# Substitutions in a nanobody against Migration and invasion enhancer 1

The target was Migration and invasion enhancer 1.

Target sequence: MSQREELNQKPHVDIEYCNVCNSKPQCLELAGLIREQIPEAEVVCRTGRRGSFEVQINDTLVHSKLSSLAFPRYEEVVQNVRNARDGLPVNKVTEQPITDCVVQ

Starting nanobody, numbered sequentially along the chain: EVQVVESGGGLVQPGGSLRLSCAASGFTGGISYNLIAWYRQAPGNQHERVAIIDDDGDAFYPDSVKGRFTISRDNAKNTGYLQMNSLKSEDTAVYYCARIVEDEETREVDIYWGQGTQVTVSS

Computed backbone of the complex, before any changes:
């Protein structure tokens, strides 16, 4: 029972986004979806490098737009935040397809 | 309490038009950002965002609806709109309005959903 107390901590999610790319709406959308499913999560949207959309969960980078040139699949980010809450490993997120899911 | 209420759904023939409305009320704190987004879900499909508009009035659409759908907002009435033109059978879905807000004091971001309004495009 007590062996799992450390594993139910509040996830911290840091999202670096590109302000000049007008990516704040994407960050706020993702933050809202995370908080809906994991109300205890702390989610921070901050401006950063040009072209960025870099998602870290508890200091683990799970998505990099600078590397992948794509936004993450939001449902996979949410699942990773849930995993972090539950003390499970977080993993790299797959990219959004270029098709109808890329709304910019 | 925060309330988000959609209206304007219905049955329409292909090529027709509908205008959805999204009225919100009950926000009690200061809000630094207030986004209005429309999503749709057909049976067996995942949610698809079809429009989002920021506080400055900048709107974004996926290719599937670009040129046919227009999102707008009237901040004085705390109401968003989705004008849907040239409707196709593929547009049949339940449409949900979402308000994505950032609290001015805490910087926390929350999303508030409406109940959904059915849009049916039937030939």
């Amino acid at each position: 029972m007590s062996q799992r107390e450390e594993l139910n901590q509040k996830p911290h999610v840091d999202i670096e986004y590109c302000n000049v790319c007008n990516s704040k709406p994407q960050c706020l959308e993702l933050a809202g979806l995370i908080r809906e499913q994991i109300p205890e999560a702390e989610v921070v949207c901050r401006t950063g490098r040009r072209g960025s959309f870099e998602v870290q969960i508890n200091d683990t980078l799970v998505h990099s737009k600078l590397s992948s040139l794509a936004f993450p699949r939001y449902e996979e980010v949410v699942q990773n935040v849930r995993n972090a809450r539950d003390g499970l490993p977080v993993n790299k997120v797959t990219e959004q397809p270029i098709t109808d899911c890329v709304v910019q | 309490e925060v309330q988000v209420v959609e209206s304007g759904g219905g049955l329409v023939q292909p090529g027709g038009s509908l205008r959805l409305s999204c009225a919100a009320s009950g926000f009690t704190g200061g809000i630094s950002y207030n986004l209005i987004a429309w999503y749709r879900q057909a049976p067996g499909n995942q949610h698809e965002r079809v429009a989002i508009i920021d506080d400055d009035g900048d709107a974004f659409y996926p290719d599937s609806v670009k040129g046919r759908f227009t999102i707008s907002r009237d901040n004085a009435k705390n109401t968003g709109y989705l004008q849907m033109n040239s409707l196709k059978s593929e547009d049949t879905a339940v449409y949900y309005c979402a308000r994505i807000v950032e609290d001015e004091e805490t910087r926390e971001v929350d999303i508030y959903w409406g109940q959904g309004t059915q849009v049916t495009v039937s030939s």

All structures and binding outcomes described here were computed predictions, not experimental measurements.

## E108Y/V109M

The first candidate changed two neighbors in the binder's CDR3. E108 formed a salt bridge with target R35, while V109 lay against target L28, A31 and G32 and made a backbone hydrogen bond to R35. The pair was predicted to destabilize the complex severely relative to the starting design. No reliable binding arrangement emerged, and this candidate alone could not separate the two effects.

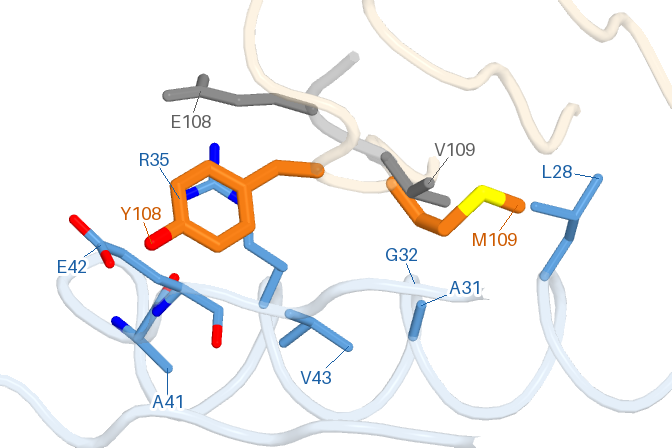
E108Y/V109M laid onto the earlier pose near target L28, A31, G32 and R35, with old side chains gray, new ones orange and target residues blue. Dashes in these pictures mark polar contacts in a single prediction; only those that persist from model to model count as bonds in the text.

## R107G

In CDR3, R107 held its positive charge close to that of target K24. With glycine there, the candidate was likely on par with the starting design, which was retained. G107 only grazed target V43, and contacts elsewhere were lost, including the hydrogen bond from binder Y33 to target K24. These losses may have offset any relief from repulsion.

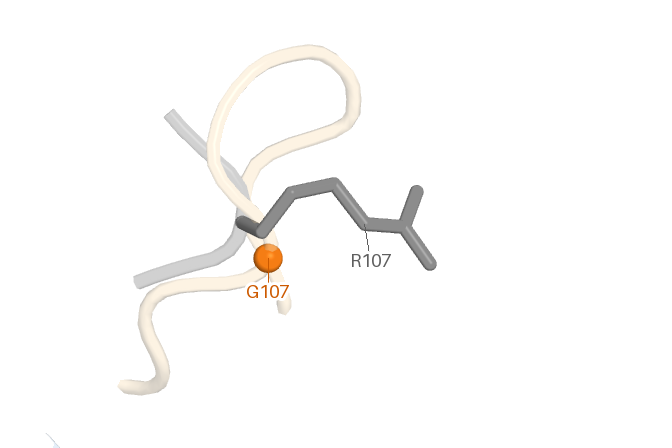
R107G, with no target residue close enough to be drawn.

## F60L

The ring of F60, in CDR2, rested on target N22 and P25. Replacing it with leucine strengthened predicted binding, and F60L was carried forward. L60 made only glancing contact with target N22 and Q26, so added packing did not explain the gain. A smaller side chain may have been easier to accommodate.

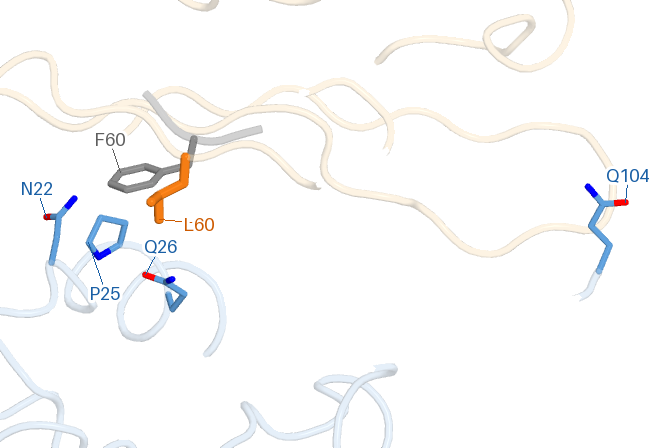
F60L beside target N22, P25 and Q26.

## E102Q

E102 in CDR3 lightly touched target K24 and L28. Following E102Q, the complex showed essentially unchanged predicted binding, and the substitution was not kept. Q102 still brushed target L28, suggesting that the negative charge mattered little.

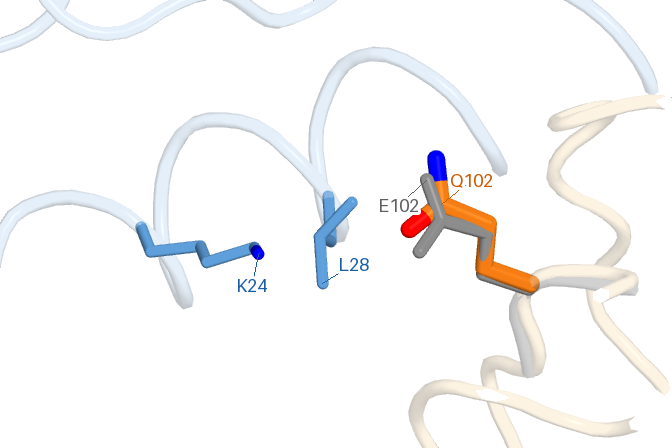
E102Q beside target K24 and L28.

## I52W

I52 in CDR2 just reached target P25. Tryptophan in its place destabilized the modelled complex and was set aside. W52 packed against target P25, Q26 and E29, so broader contact brought no benefit, perhaps because the large ring crowded the helix.

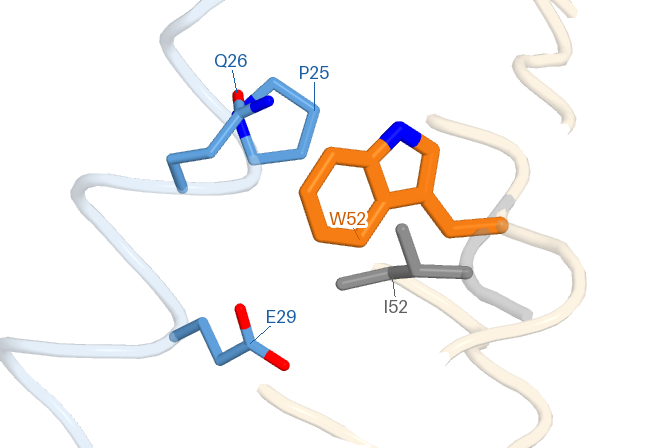
I52W beside target P25, Q26 and E29.

## D54F

D54, also in CDR2, skimmed target N22 and P25. The phenylalanine candidate was likely a much poorer binder than the best design so far. It could not be placed reliably on the target. An aromatic ring may have been too bulky for a site that had held a short, charged group.

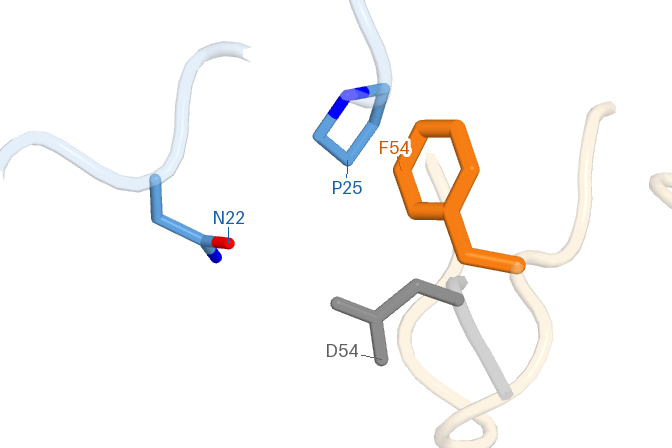
D54F beside target N22 and P25.

## V109M

V109M was next tried without E108Y. The binder's valine lay against target L28 and A31, with a backbone hydrogen bond to R35. The consequence was greatly weakened predicted binding, again without a dependable pose. Methionine could therefore have accounted for the first candidate's result by itself, and this helix surface appeared to suit compact valine better than a long, flexible chain.

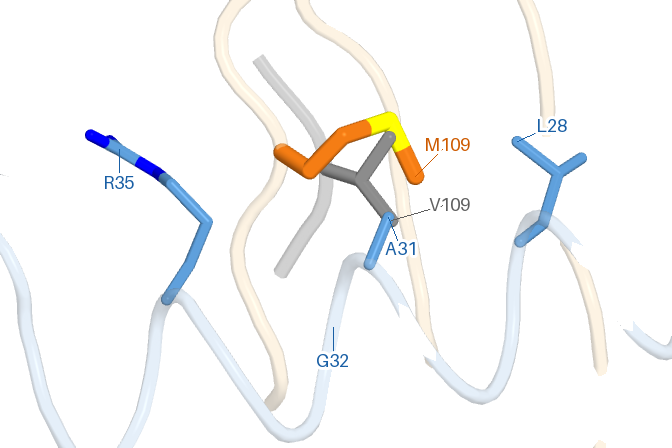
V109M beside target L28, A31, G32 and R35.

## L35E

The binder's L35, in CDR1, packed against target P25 and L28. Following its replacement with glutamate, the complex showed severely impaired predicted binding. No convincing arrangement was found. A plausible cause was the cost of stripping water from a charged group to press it against two nonpolar residues.

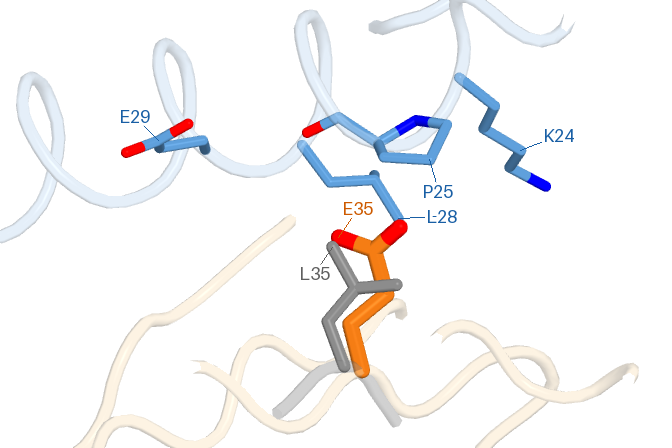
L35E beside target K24, P25, L28 and E29.

## I100L

I100 in CDR3 sat against target L28 and E29. Exchanging it for its isomer leucine was predicted to destabilize the complex greatly. The binding geometry became uncertain. Because size and hydrophobicity were almost unchanged, the position of the side chain's branch probably mattered, either for packing or for loop shape.

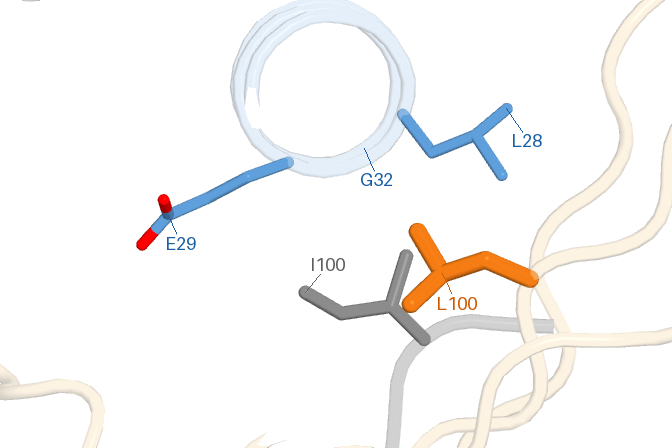
I100L beside target L28, E29 and G32.

## T28S/L60Y

This candidate changed binder T28, a CDR1 residue with no persistent target contact, and L60, which grazed target N22 and Q26. It was likely a far poorer binder than the best design so far. S28 also lacked persistent contact, while Y60 leaned on target N22. A penalty for restoring an aromatic ring would agree with F60L, although an indirect effect of T28S could not be excluded.

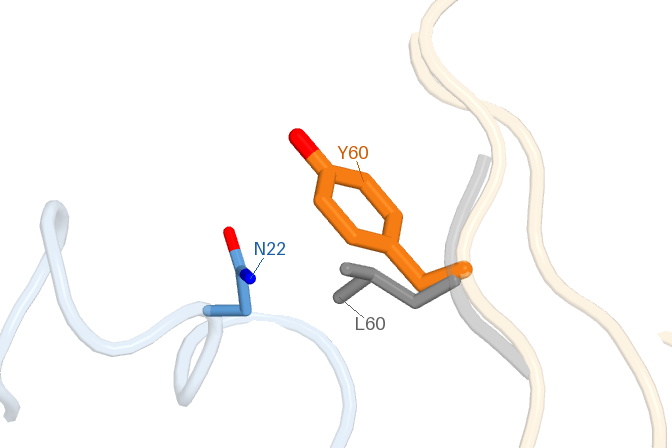
L60Y beside target N22, with the old binder laid onto the new pose.

## Y33H

Y33 in CDR1 rested on target K24 and L28, but by now lacked its original hydrogen bond to K24. Substituting histidine strengthened predicted binding, and Y33H joined F60L in the best design so far. H33 kept both packing contacts and hydrogen-bonded to target K24. Its smaller ring may have placed an acceptor at a more suitable distance from the lysine.

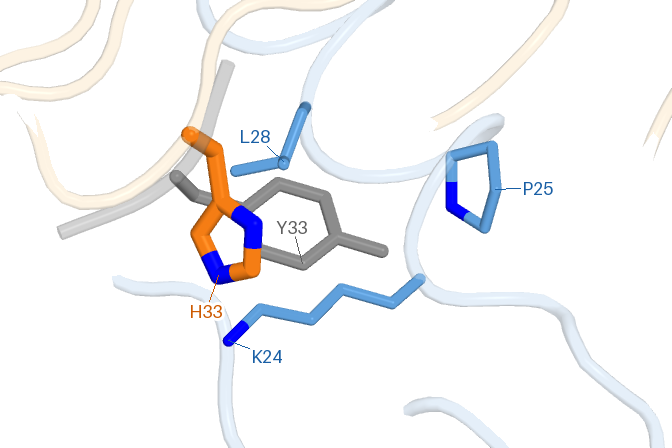
Y33H beside target K24, P25 and L28.

## E102N

Binder E102 still made marginal contact with target K24 and L28. Following E102N, the complex showed greatly impaired predicted binding. N102 had no lasting target contact. Elsewhere, binder I52 and L60 gained packing on target P25, and I52 lost it on E29. Since glutamine had been tolerated in an earlier background, the shorter side chain seemed a likelier cause than the lost charge, though the contacts hardly explained so large an effect.

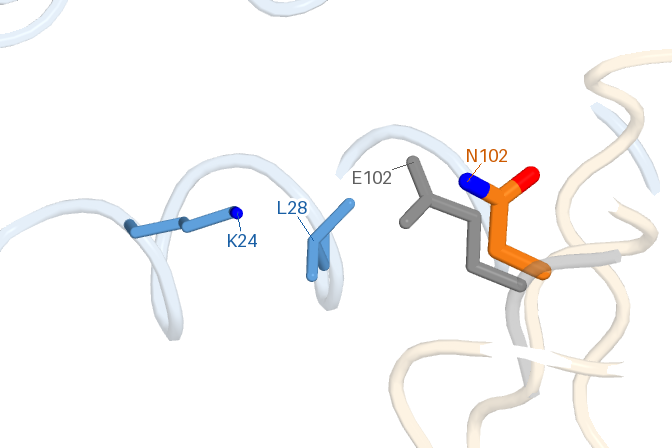
E102N beside target K24 and L28.

## L35A/E108L

Before this double substitution, binder L35 contacted target P25 and L28, and binder E108 packed against target R35 in a salt bridge. Together the changes stabilized the modelled complex, and both were carried forward.

The nanobody shifted on the target. A35 retained contact with target L28, and L108 lay against target E42. In CDR2, D54 settled onto target K24 and P25, and D55 gained a salt bridge with K24. In exchange, binder H33 lost its packing on target L28, I100 its packing on target E29, and V109 its backbone hydrogen bond to target R35. The small alanine may have let CDR2 approach more closely, but neither substitution was tested alone.

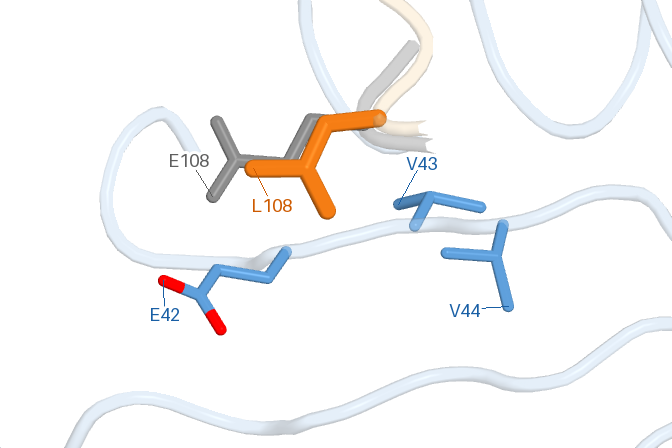
E108L beside target E42, V43 and V44, with the old binder laid onto the new pose.

## L60Q/D110Q

Binder L60 now packed against target P25 and Q26, while D110 in CDR3 formed a salt bridge with target R35. With glutamine at both positions, the candidate was likely a much poorer binder than the best design so far.

Q60 touched target P25 and hydrogen-bonded to Q26 and the N22 backbone, but Q110 scarcely reached R35. The pose moved, and despite some new packing elsewhere, binder V109 lost its contact with target L28 and its backbone pairing with V43. The CDR3 losses may have outweighed the new bonds, although neither substitution could be blamed individually.

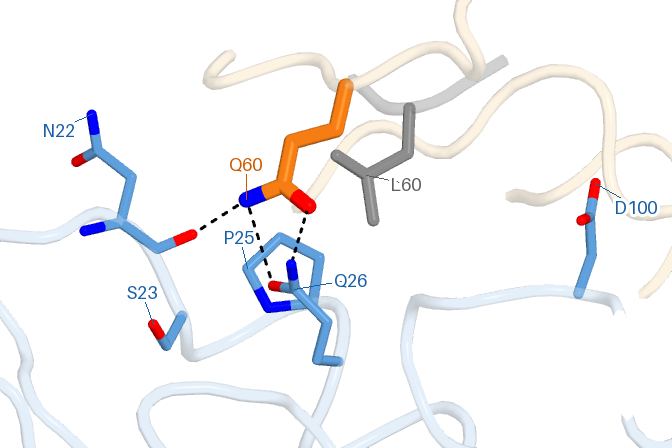
L60Q beside target N22, P25 and Q26.

## D58N

D58 in CDR2 lay against target N22. Changing it to asparagine preserved predicted binding, and the best design so far stood. N58 added a hydrogen bond to target N22 and packing on P25. The new bond may merely have replaced comparable bonds to water.

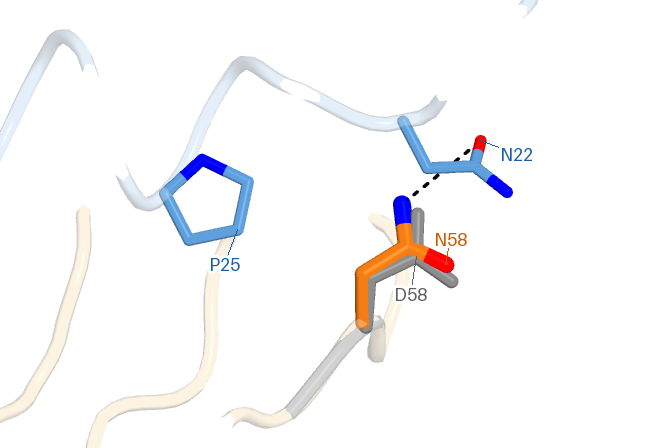
D58N beside target N22 and P25.

## R107M/D110Q

Binder R107 by now only brushed target V43 and V44, and D110 held its salt bridge with target R35. Following R107M/D110Q, the complex showed severely impaired predicted binding. M107 remained peripheral, and Q110 hydrogen-bonded to target R35. Among other rearrangements, binder Y39 lost its hydrogen bond to target E29, and V109 its packing on L28. Both candidates containing D110Q fared badly, which suggested that the salt bridge mattered without isolating its effect.

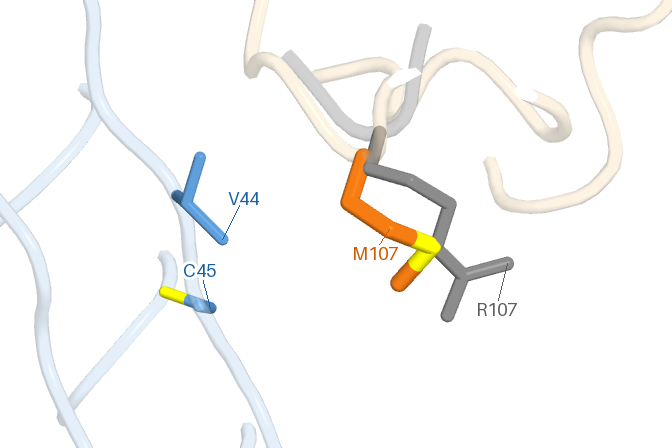
R107M beside target V44 and C45.

## L108R

Binder L108 rested on target E42. Arginine in its place was predicted to destabilize the complex greatly. Despite its complementary charge, R108 formed no salt bridge with E42 and no other persistent target contact. Lost packing, and possibly repulsion from target R35, may have contributed.

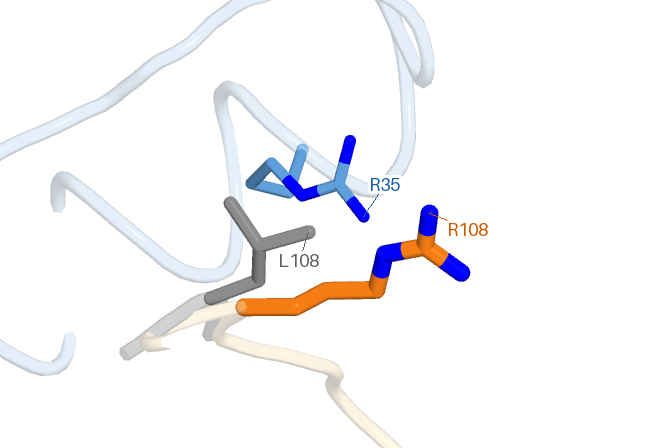
L108R beside target R35, with the old binder laid onto the new pose.

## What the target wanted from a binder

The best design overall carried Y33H/L35A/F60L/E108L. It was predicted to bind far better than the starting nanobody, with a confidently modelled interface.

Final sequence: EVQVVESGGGLVQPGGSLRLSCAASGFTGGISHNAIAWYRQAPGNQHERVAIIDDDGDALYPDSVKGRFTISRDNAKNTGYLQMNSLKSEDTAVYYCARIVEDEETRLVDIYWGQGTQVTVSS

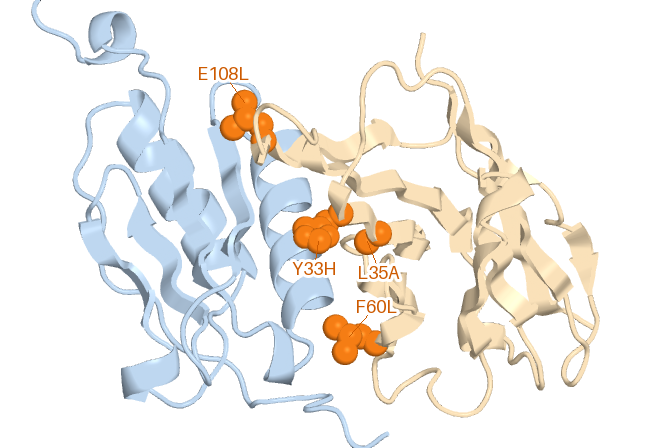
The final complex, with the target pale blue, the binder pale orange and the side chains that differ from the start as orange spheres.

The predictions favored compact nonpolar side chains around target L28, supplied by binder A35, I100 and V109, with V109 also pairing with the backbone of target V43. Aliphatic I52 and L60 covered target P25, and L108 met target E42. Farther along the helix, binder I111 and W113 packed against E36.

Around this core, the favored design matched the target's charges. Target K24 had a hydrogen bond with binder H33 and salt bridges with D55 and D56. Target E29 was held by framework Y39 and R49, and target R35 by acidic D110.

The predictions argued against aromatic bulk at binder positions 52 and 54, and probably 60. They also disfavored glutamate at 35, leucine at 100, asparagine at 102, arginine at 108, methionine at 109 and, less certainly, neutralizing D110. Side chains of suitable size and shape appeared to matter more than additional contacts.